Changes to a minibinder against a cyanobacterial CHAT domain-containing protein

The target was a CHAT domain-containing protein from Cyanophyceae.

Target sequence: MTPDLPSKRTILTLASSPVNEARLRLDKEVREIKTALRLAKYGDRFSLEQQWAVRPDDLQDALLDIEPEIVHFCGHGTGVNGLALENEMGTVQLVSTDALARLFKLLTKHVRCVVLNACYSDVQAEAIRQHIDYVVGMNQAIGDEAAINFSKGFYRALANNKTFEEAYEFGCNAIDLQSLPDYLTPVLKKKNE

Starting binder sequence: SEREKEIIASIQIYADEIEKTIKDMKHHIKKGSSPENKRKIKEDAEYIKRVAEEMIRFIKANQ

Structure prediction before any mutation:
Amino acid sequence: MTPDLPSKRTILTLASSPVNEARLRLDKEVREIKTALRLAKYGDRFSLEQQWAVRPDDLQDALLDIEPEIVHFCGHGTGVNGLALENEMGTVQLVSTDALARLFKLLTKHVRCVVLNACYSDVQAEAIRQHIDYVVGMNQAIGDEAAINFSKGFYRALANNKTFEEAYEFGCNAIDLQSLPDYLTPVLKKKNE
Amino acid sequence: SEREKEIIASIQIYADEIEKTIKDMKHHIKKGSSPENKRKIKEDAEYIKRVAEEMIRFIKANQ
Repeated sequence: MTPDLPSKRTILTLASSPVNEARLRLDKEVREIKTALRLAKYGDRFSLEQQWAVRPDDLQDALLDIEPEIVHFCGHGTGVNGLALENEMGTVQLVSTDALARLFKLLTKHVRCVVLNACYSDVQAEAIRQHIDYVVGMNQAIGDEAAINFSKGFYRALANNKTFEEAYEFGCNAIDLQSLPDYLTPVLKKKNE
Repeated sequence: SEREKEIIASIQIYADEIEKTIKDMKHHIKKGSSPENKRKIKEDAEYIKRVAEEMIRFIKANQ
């Protein structure tokens, strides 16, 4: 332990998939984030926390306990109907956009950036950016390969001492470099716009 | 009802999984007919089949 490095930047990944066939994609995305941090110049300044099969209570508890700087959601969105989490029966539990925004309003002391790697999550991103400095959402369906490449580029850049804006741009460019048309799907919302 | 909203949302999520897999498939189609691209197209088609089967089972279980 190195107490003279008190500024560890905590990333909380929240993975939730009521669709069983989709769970392997979430595993791969989290593994690629770990790899991006491991290979990056300043990756050892980051701490990665992971929560799986996330229910609404788990979401609130993890945020209270971990106090992350960066919240990264891997899962499913339904656009205006909310973000899809799991209930205790393993099926969909929707969390409304307004409830999510009110949750993040309580967390502005620690949370600086939210990444919603879920289809049609730009609706949630718009609401959350009312309180959180940087929010990434998806303005349409995003393919699995594109979603993973965005996360790789974003965290590789962030852990090479780039800003959140630059990390977003490197995330989109990582999609573009793979010749994937989804490079226009991630959108960055900022509190001061 | 709340249960009906959850059922509809689940069906939408299955549909969204299929939609994004079709996007990946079309990308591979545009890259050409190499054996690797053909294999990826087949994998995408098989995934769509499995997701659709899961969706059908979900609908049956919630009728």

All structures and binding effects reported here were computed, and none were measured.

Trial 1 made the binder changes S10M+K20R+K23L in the first helix. S10 had grazed target V92, K20 had formed a salt bridge with target D144, and K23 had bonded to target A141 and D182. The variant was predicted to bind more strongly and became the parent. M10 packed against target P18, V19, T91 and V92, R20 hydrogen-bonded to the target's I142 backbone, and L23 lay along target A141 to G143. Added nonpolar packing probably outweighed the lost salt bridges, although no change was tested alone.

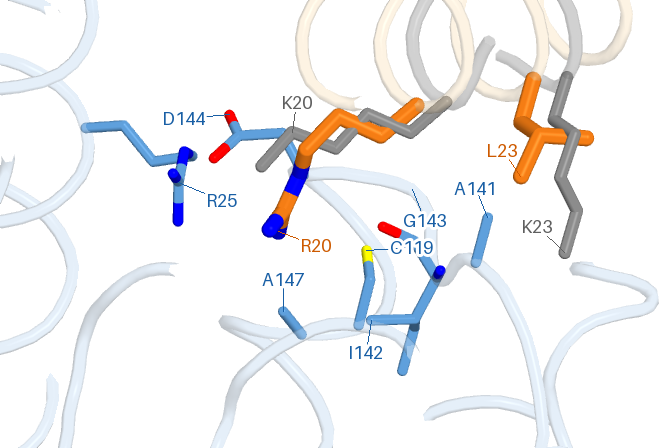
K20R and K23L near target R25, C119 and A141 to D144, with old side chains gray, new ones orange and target residues blue. Only one of the repeated predictions is pictured each time, with dashes for its possible hydrogen bonds; the description keeps to bonds found in a majority of the models.

Trial 2 tested R20Y, replacing the arginine that touched target R25, C119 and the I142 backbone. The change greatly hindered predicted binding and was dropped. Y20 packed widely and hydrogen-bonded to target R25, but lost the backbone bond. The site apparently suited a flexible, positive hydrogen-bond donor better than a rigid ring.

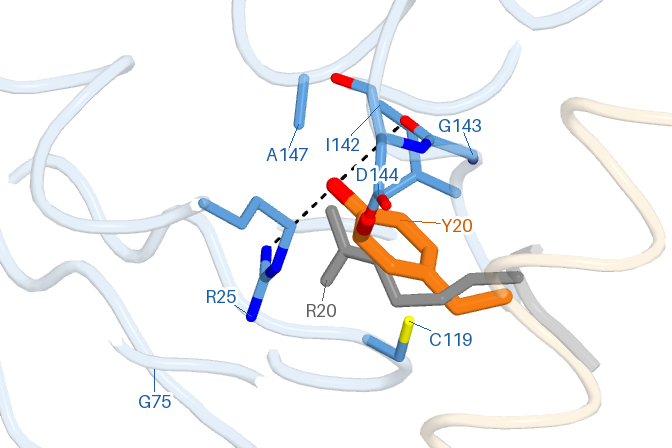
R20Y with target R25, G75, C119 and I142 to D144.

Trial 3 introduced E17S, where the glutamate had touched target A22 and paired with target R25. Grafting it onto the parent improved the modelled grip, and it was kept. S17 made little contact, but binder D16 gained a hydrogen bond to target H76, and binder R20 no longer sat near the like charge of target R25. A smaller side chain may have let its neighbours settle better.

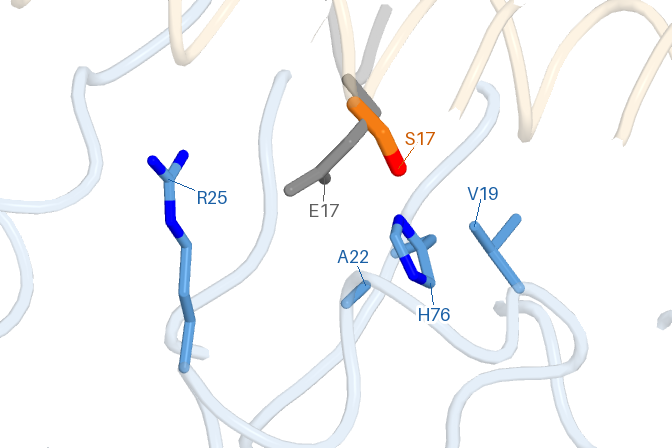
E17S with target V19, A22, R25 and H76.

Trial 4 combined E6Q+I13V. E6 had brushed target V92, while I13 had packed on target P18, V19, H76, A84 and V92. Together the changes appeared to favor predicted binding, and both were carried forward. Q6 remained peripheral, and V13 kept the isoleucine's partners except A84. Valine may have fitted this patch more comfortably, but the removal of a charge at position 6 could also have contributed.

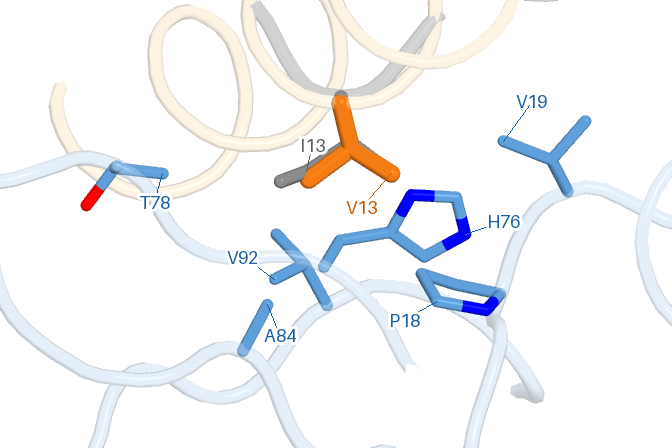
I13V with target P18, V19, H76, T78, A84 and V92.

Trial 5 tested Q6H+M10L+E54D. Q6 had lain loosely near target V92, M10 had packed on target P18, T91 and V92, and E54, in the second helix, had hydrogen-bonded to target N20. The variant was the weaker predicted binder and was discarded. H6 stayed peripheral, L10 lost target T91, and D54 made no lasting contact. Both shortened side chains probably lacked the necessary reach.

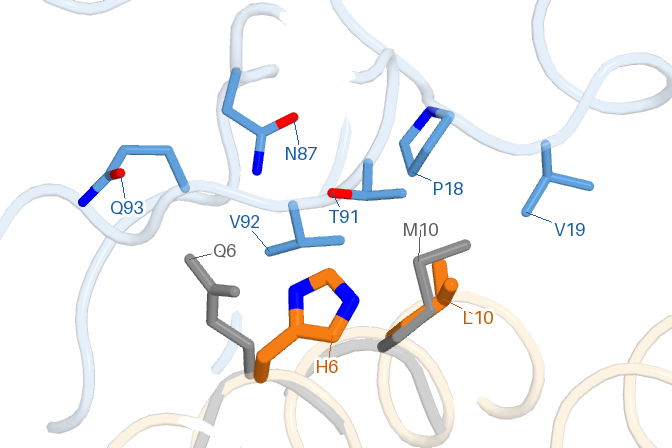
M10L and Q6H with target P18, V19, N87 and T91 to Q93.

Trial 6 made E2Q+Q6E+M10A. E2 had no stable partner, Q6 had grazed the target strand around V92, and M10 had spanned target P18, T91 and V92. This set hindered computed binding, so the parent stood. Q2 and E6 touched little, A10 reached only target V92, and binder V13 lost target P18. Reduced nonpolar coverage was the likeliest cause.

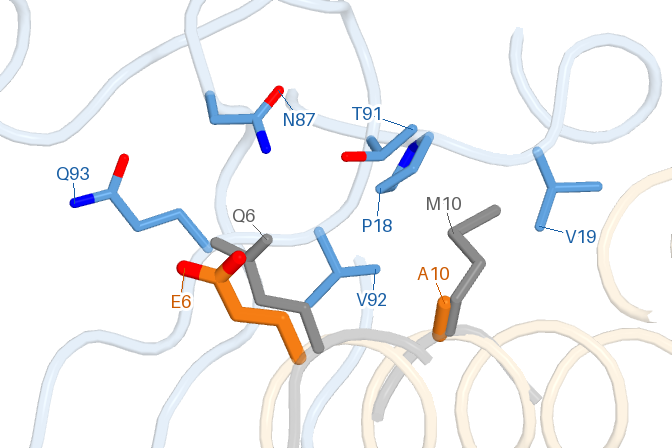
M10A and Q6E with target P18, V19, N87 and T91 to Q93.

Trial 7 introduced R20L+Y47D+V51M. In this parent, R20 bonded to the backbone of target G75 and I142 and paired with target D144. Y47 and V51 both packed on target E21. The changes greatly loosened the predicted grip and were rejected. No reliable bound structure emerged. Leucine could not supply the arginine's bonds, and D47 may have repelled target E21, but these effects were not separated.

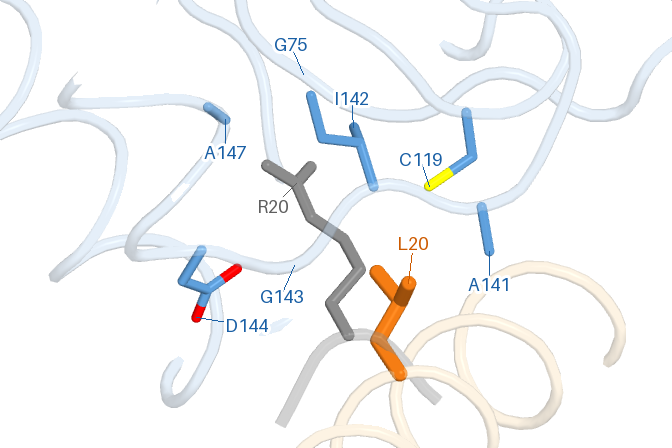
R20L with target G75, C119 and A141 to D144.

Trial 8 combined R20F+H28T+R50L. R20 had bonded to target G75, I142 and D144, H28 had hydrogen-bonded to target E145, and R50 had paired with target E21. The combination appeared to strongly disfavor predicted binding and was dropped. The binder could not be placed with confidence. Removing polar partners from several acidic target residues at once was a plausible cause.

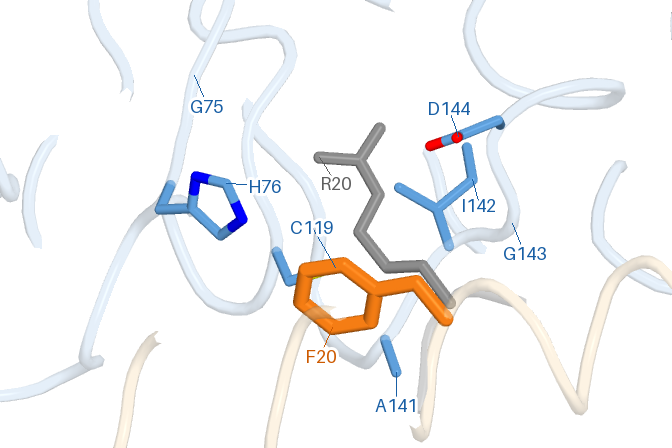
R20F with target G75, H76, C119 and A141 to D144.

Trial 9 tested Q6Y+M10S+V13I in the binder segment facing target P18 and V92, where M10 and V13 had packed closely and Q6 only loosely. The variant was predicted to bind more weakly and was not kept. Y6 packed on target T91 and V92, but neither S10 nor I13 packed on target P18. The tyrosine apparently did not compensate for that loss.

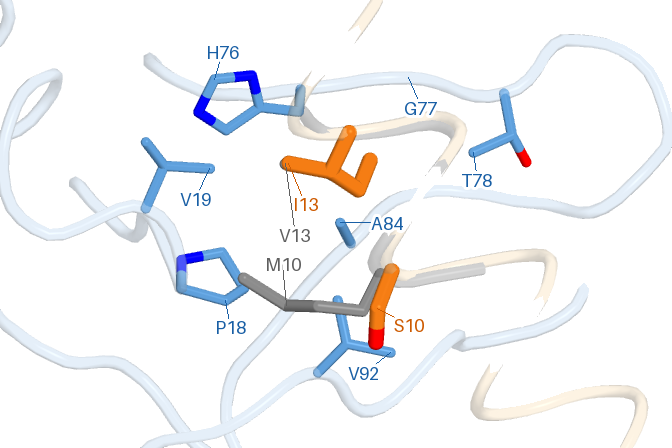
V13I and M10S with target P18, V19, H76, A84 and V92.

Trial 10 made M10K+L23W+E54W. M10 had covered target P18, T91 and V92, L23 had rested on target A141 to G143, and E54 had bonded to target N20. These changes severely hindered predicted binding and were discarded. With no trustworthy complex, the cause remained uncertain. A charge on a largely nonpolar patch, or bulky rings against the target backbone, could have been responsible.

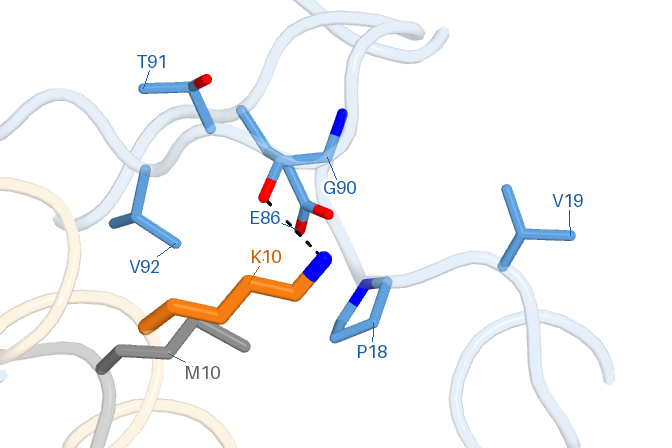
M10K with target P18, V19, E86 and G90 to V92.

Trial 11 tested D44E in the second helix, where the aspartate had only brushed target R25. The change left the modelled grip essentially unaltered, and the parent was retained. Despite its greater length, E44 found no lasting partner, which probably explained the neutral result.

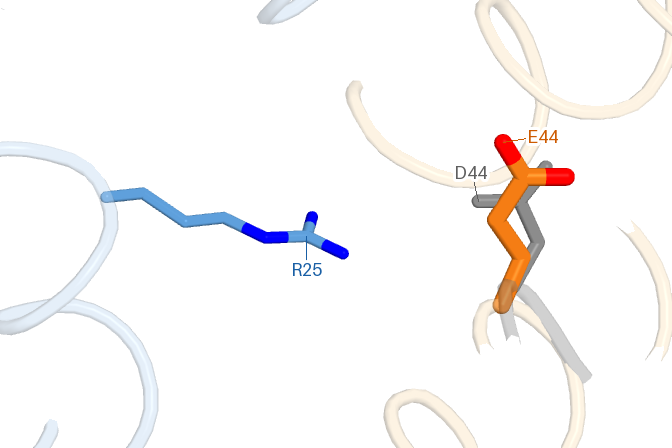
D44E with target R25.

Trial 12 combined V13M+D24H. V13 had packed on target P18, V19, H76 and V92, and D24 had hydrogen-bonded to the backbone of target D144 and E145. The pair appeared to strongly disfavor predicted binding and was rejected. M13 lost target P18 and V19, while H24 touched only target E145 and lost the backbone bonds. Either larger side chain may have disturbed a close fit.

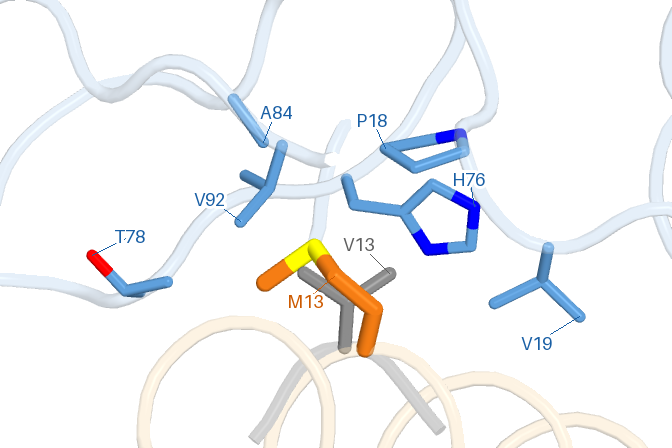
V13M with target P18, V19, H76, T78, A84 and V92.

Trial 13 introduced Q6K+V13Y+T21N. Q6 had grazed target V92, V13 had sat between target P18, V19, H76 and V92, and T21 had hydrogen-bonded to target R25. The variant was a far weaker predicted binder and was dropped. No dependable binding arrangement was found. Crowding by Y13 would agree with the other large replacements there, although none was tested alone.

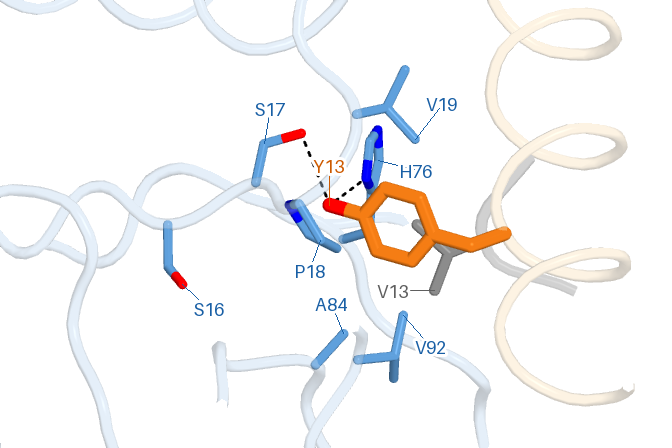
V13Y with target S16 to V19, H76, A84 and V92.

Trial 14 tested D24N+D44W. D24 had bonded to the backbone of target D144 and E145, close to their negative charges, and D44 had lightly touched target R25. The changes hindered computed binding, and the parent stood. N24 kept the backbone bonds but no longer packed on target E145, which W44 merely grazed. Binder E54 also lost its side-chain bond to target N20. Aspartate may have accepted the backbone hydrogen bonds better despite the nearby charges, but the contacts did not settle this.

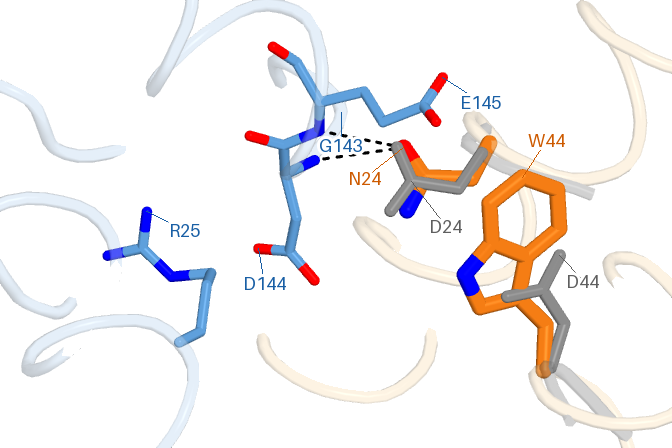
D24N and D44W with target R25 and G143 to E145.

Trial 15 made A15G+T21A+D44E. A15 had no stable partner, T21 had hydrogen-bonded to target R25, and D44 had brushed that same arginine. Grafting these changes onto the parent improved the predicted grip, and the variant became the new parent. G15 made no lasting contact and A21 little, but E44 now formed a salt bridge with target R25, and binder R20 packed on target I142 and G143. Because D44E alone had been neutral, the gain seemed to require at least one other change. T21A may have freed the target arginine to pair with E44.

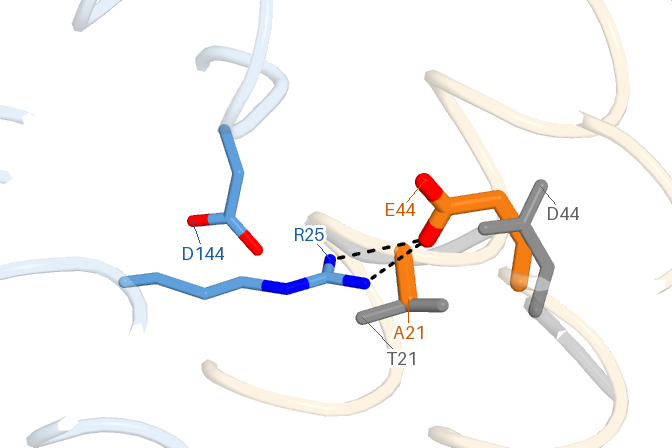
T21A and D44E with target R25 and D144.

Trial 16 tested H28Y, replacing a histidine that had hydrogen-bonded to target E145. Taken on its own, the change appeared neutral for predicted binding and was not adopted. Y28 only skimmed target E145, suggesting that this bond contributed little.

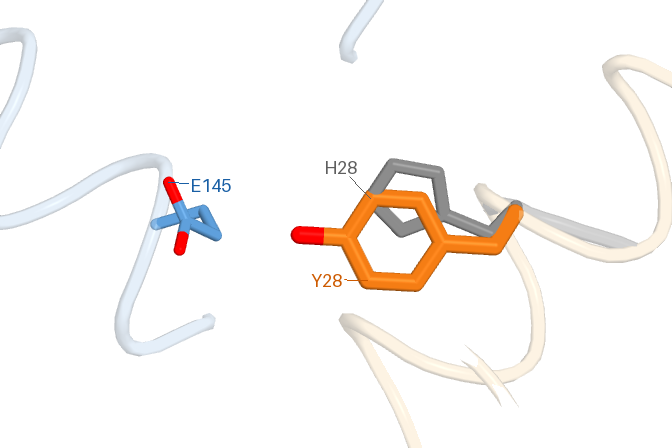
H28Y with target E145.

The best design overall came from trial 15 and carried E6Q+S10M+I13V+A15G+E17S+K20R+T21A+K23L+D44E. It was predicted to bind far better than the starting design, with a confidently modelled interface.

Final binder sequence: SEREKQIIAMIQVYGDSIERAILDMKHHIKKGSSPENKRKIKEEAEYIKRVAEEMIRFIKANQ

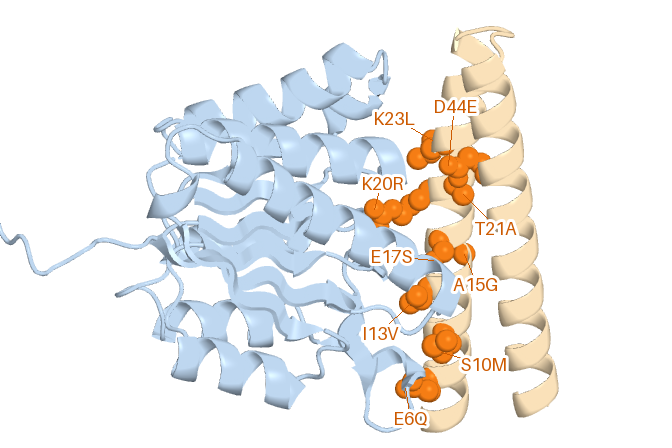
The whole final complex, with the target pale blue, the binder pale orange and side chains that differ from the start as orange spheres.

The predictions favored a first helix combining fitted nonpolar packing with bonds to the target backbone. Against target P18 and V92, they favored a long nonpolar side chain at binder position 10 and a compact one at 13, namely methionine and valine. Binder R20 bonded to target G75, I142 and D144, and every variant that replaced it with a ring or leucine fared far worse. Binder L23 and D24 lined target A141 to E145, while a small residue was preferred at position 17 and possibly at 21.

On the binder's second helix, the favored design kept Y47, R50 and V51 against target E21, E54 long enough to reach target N20, and E44 paired with target R25. Binder position 28 tolerated histidine or tyrosine. The predictions argued against shortening binder positions 10 or 54, adding bulk at 13, 23 or 24, and placing a charge at 10, although that evidence came from combined changes.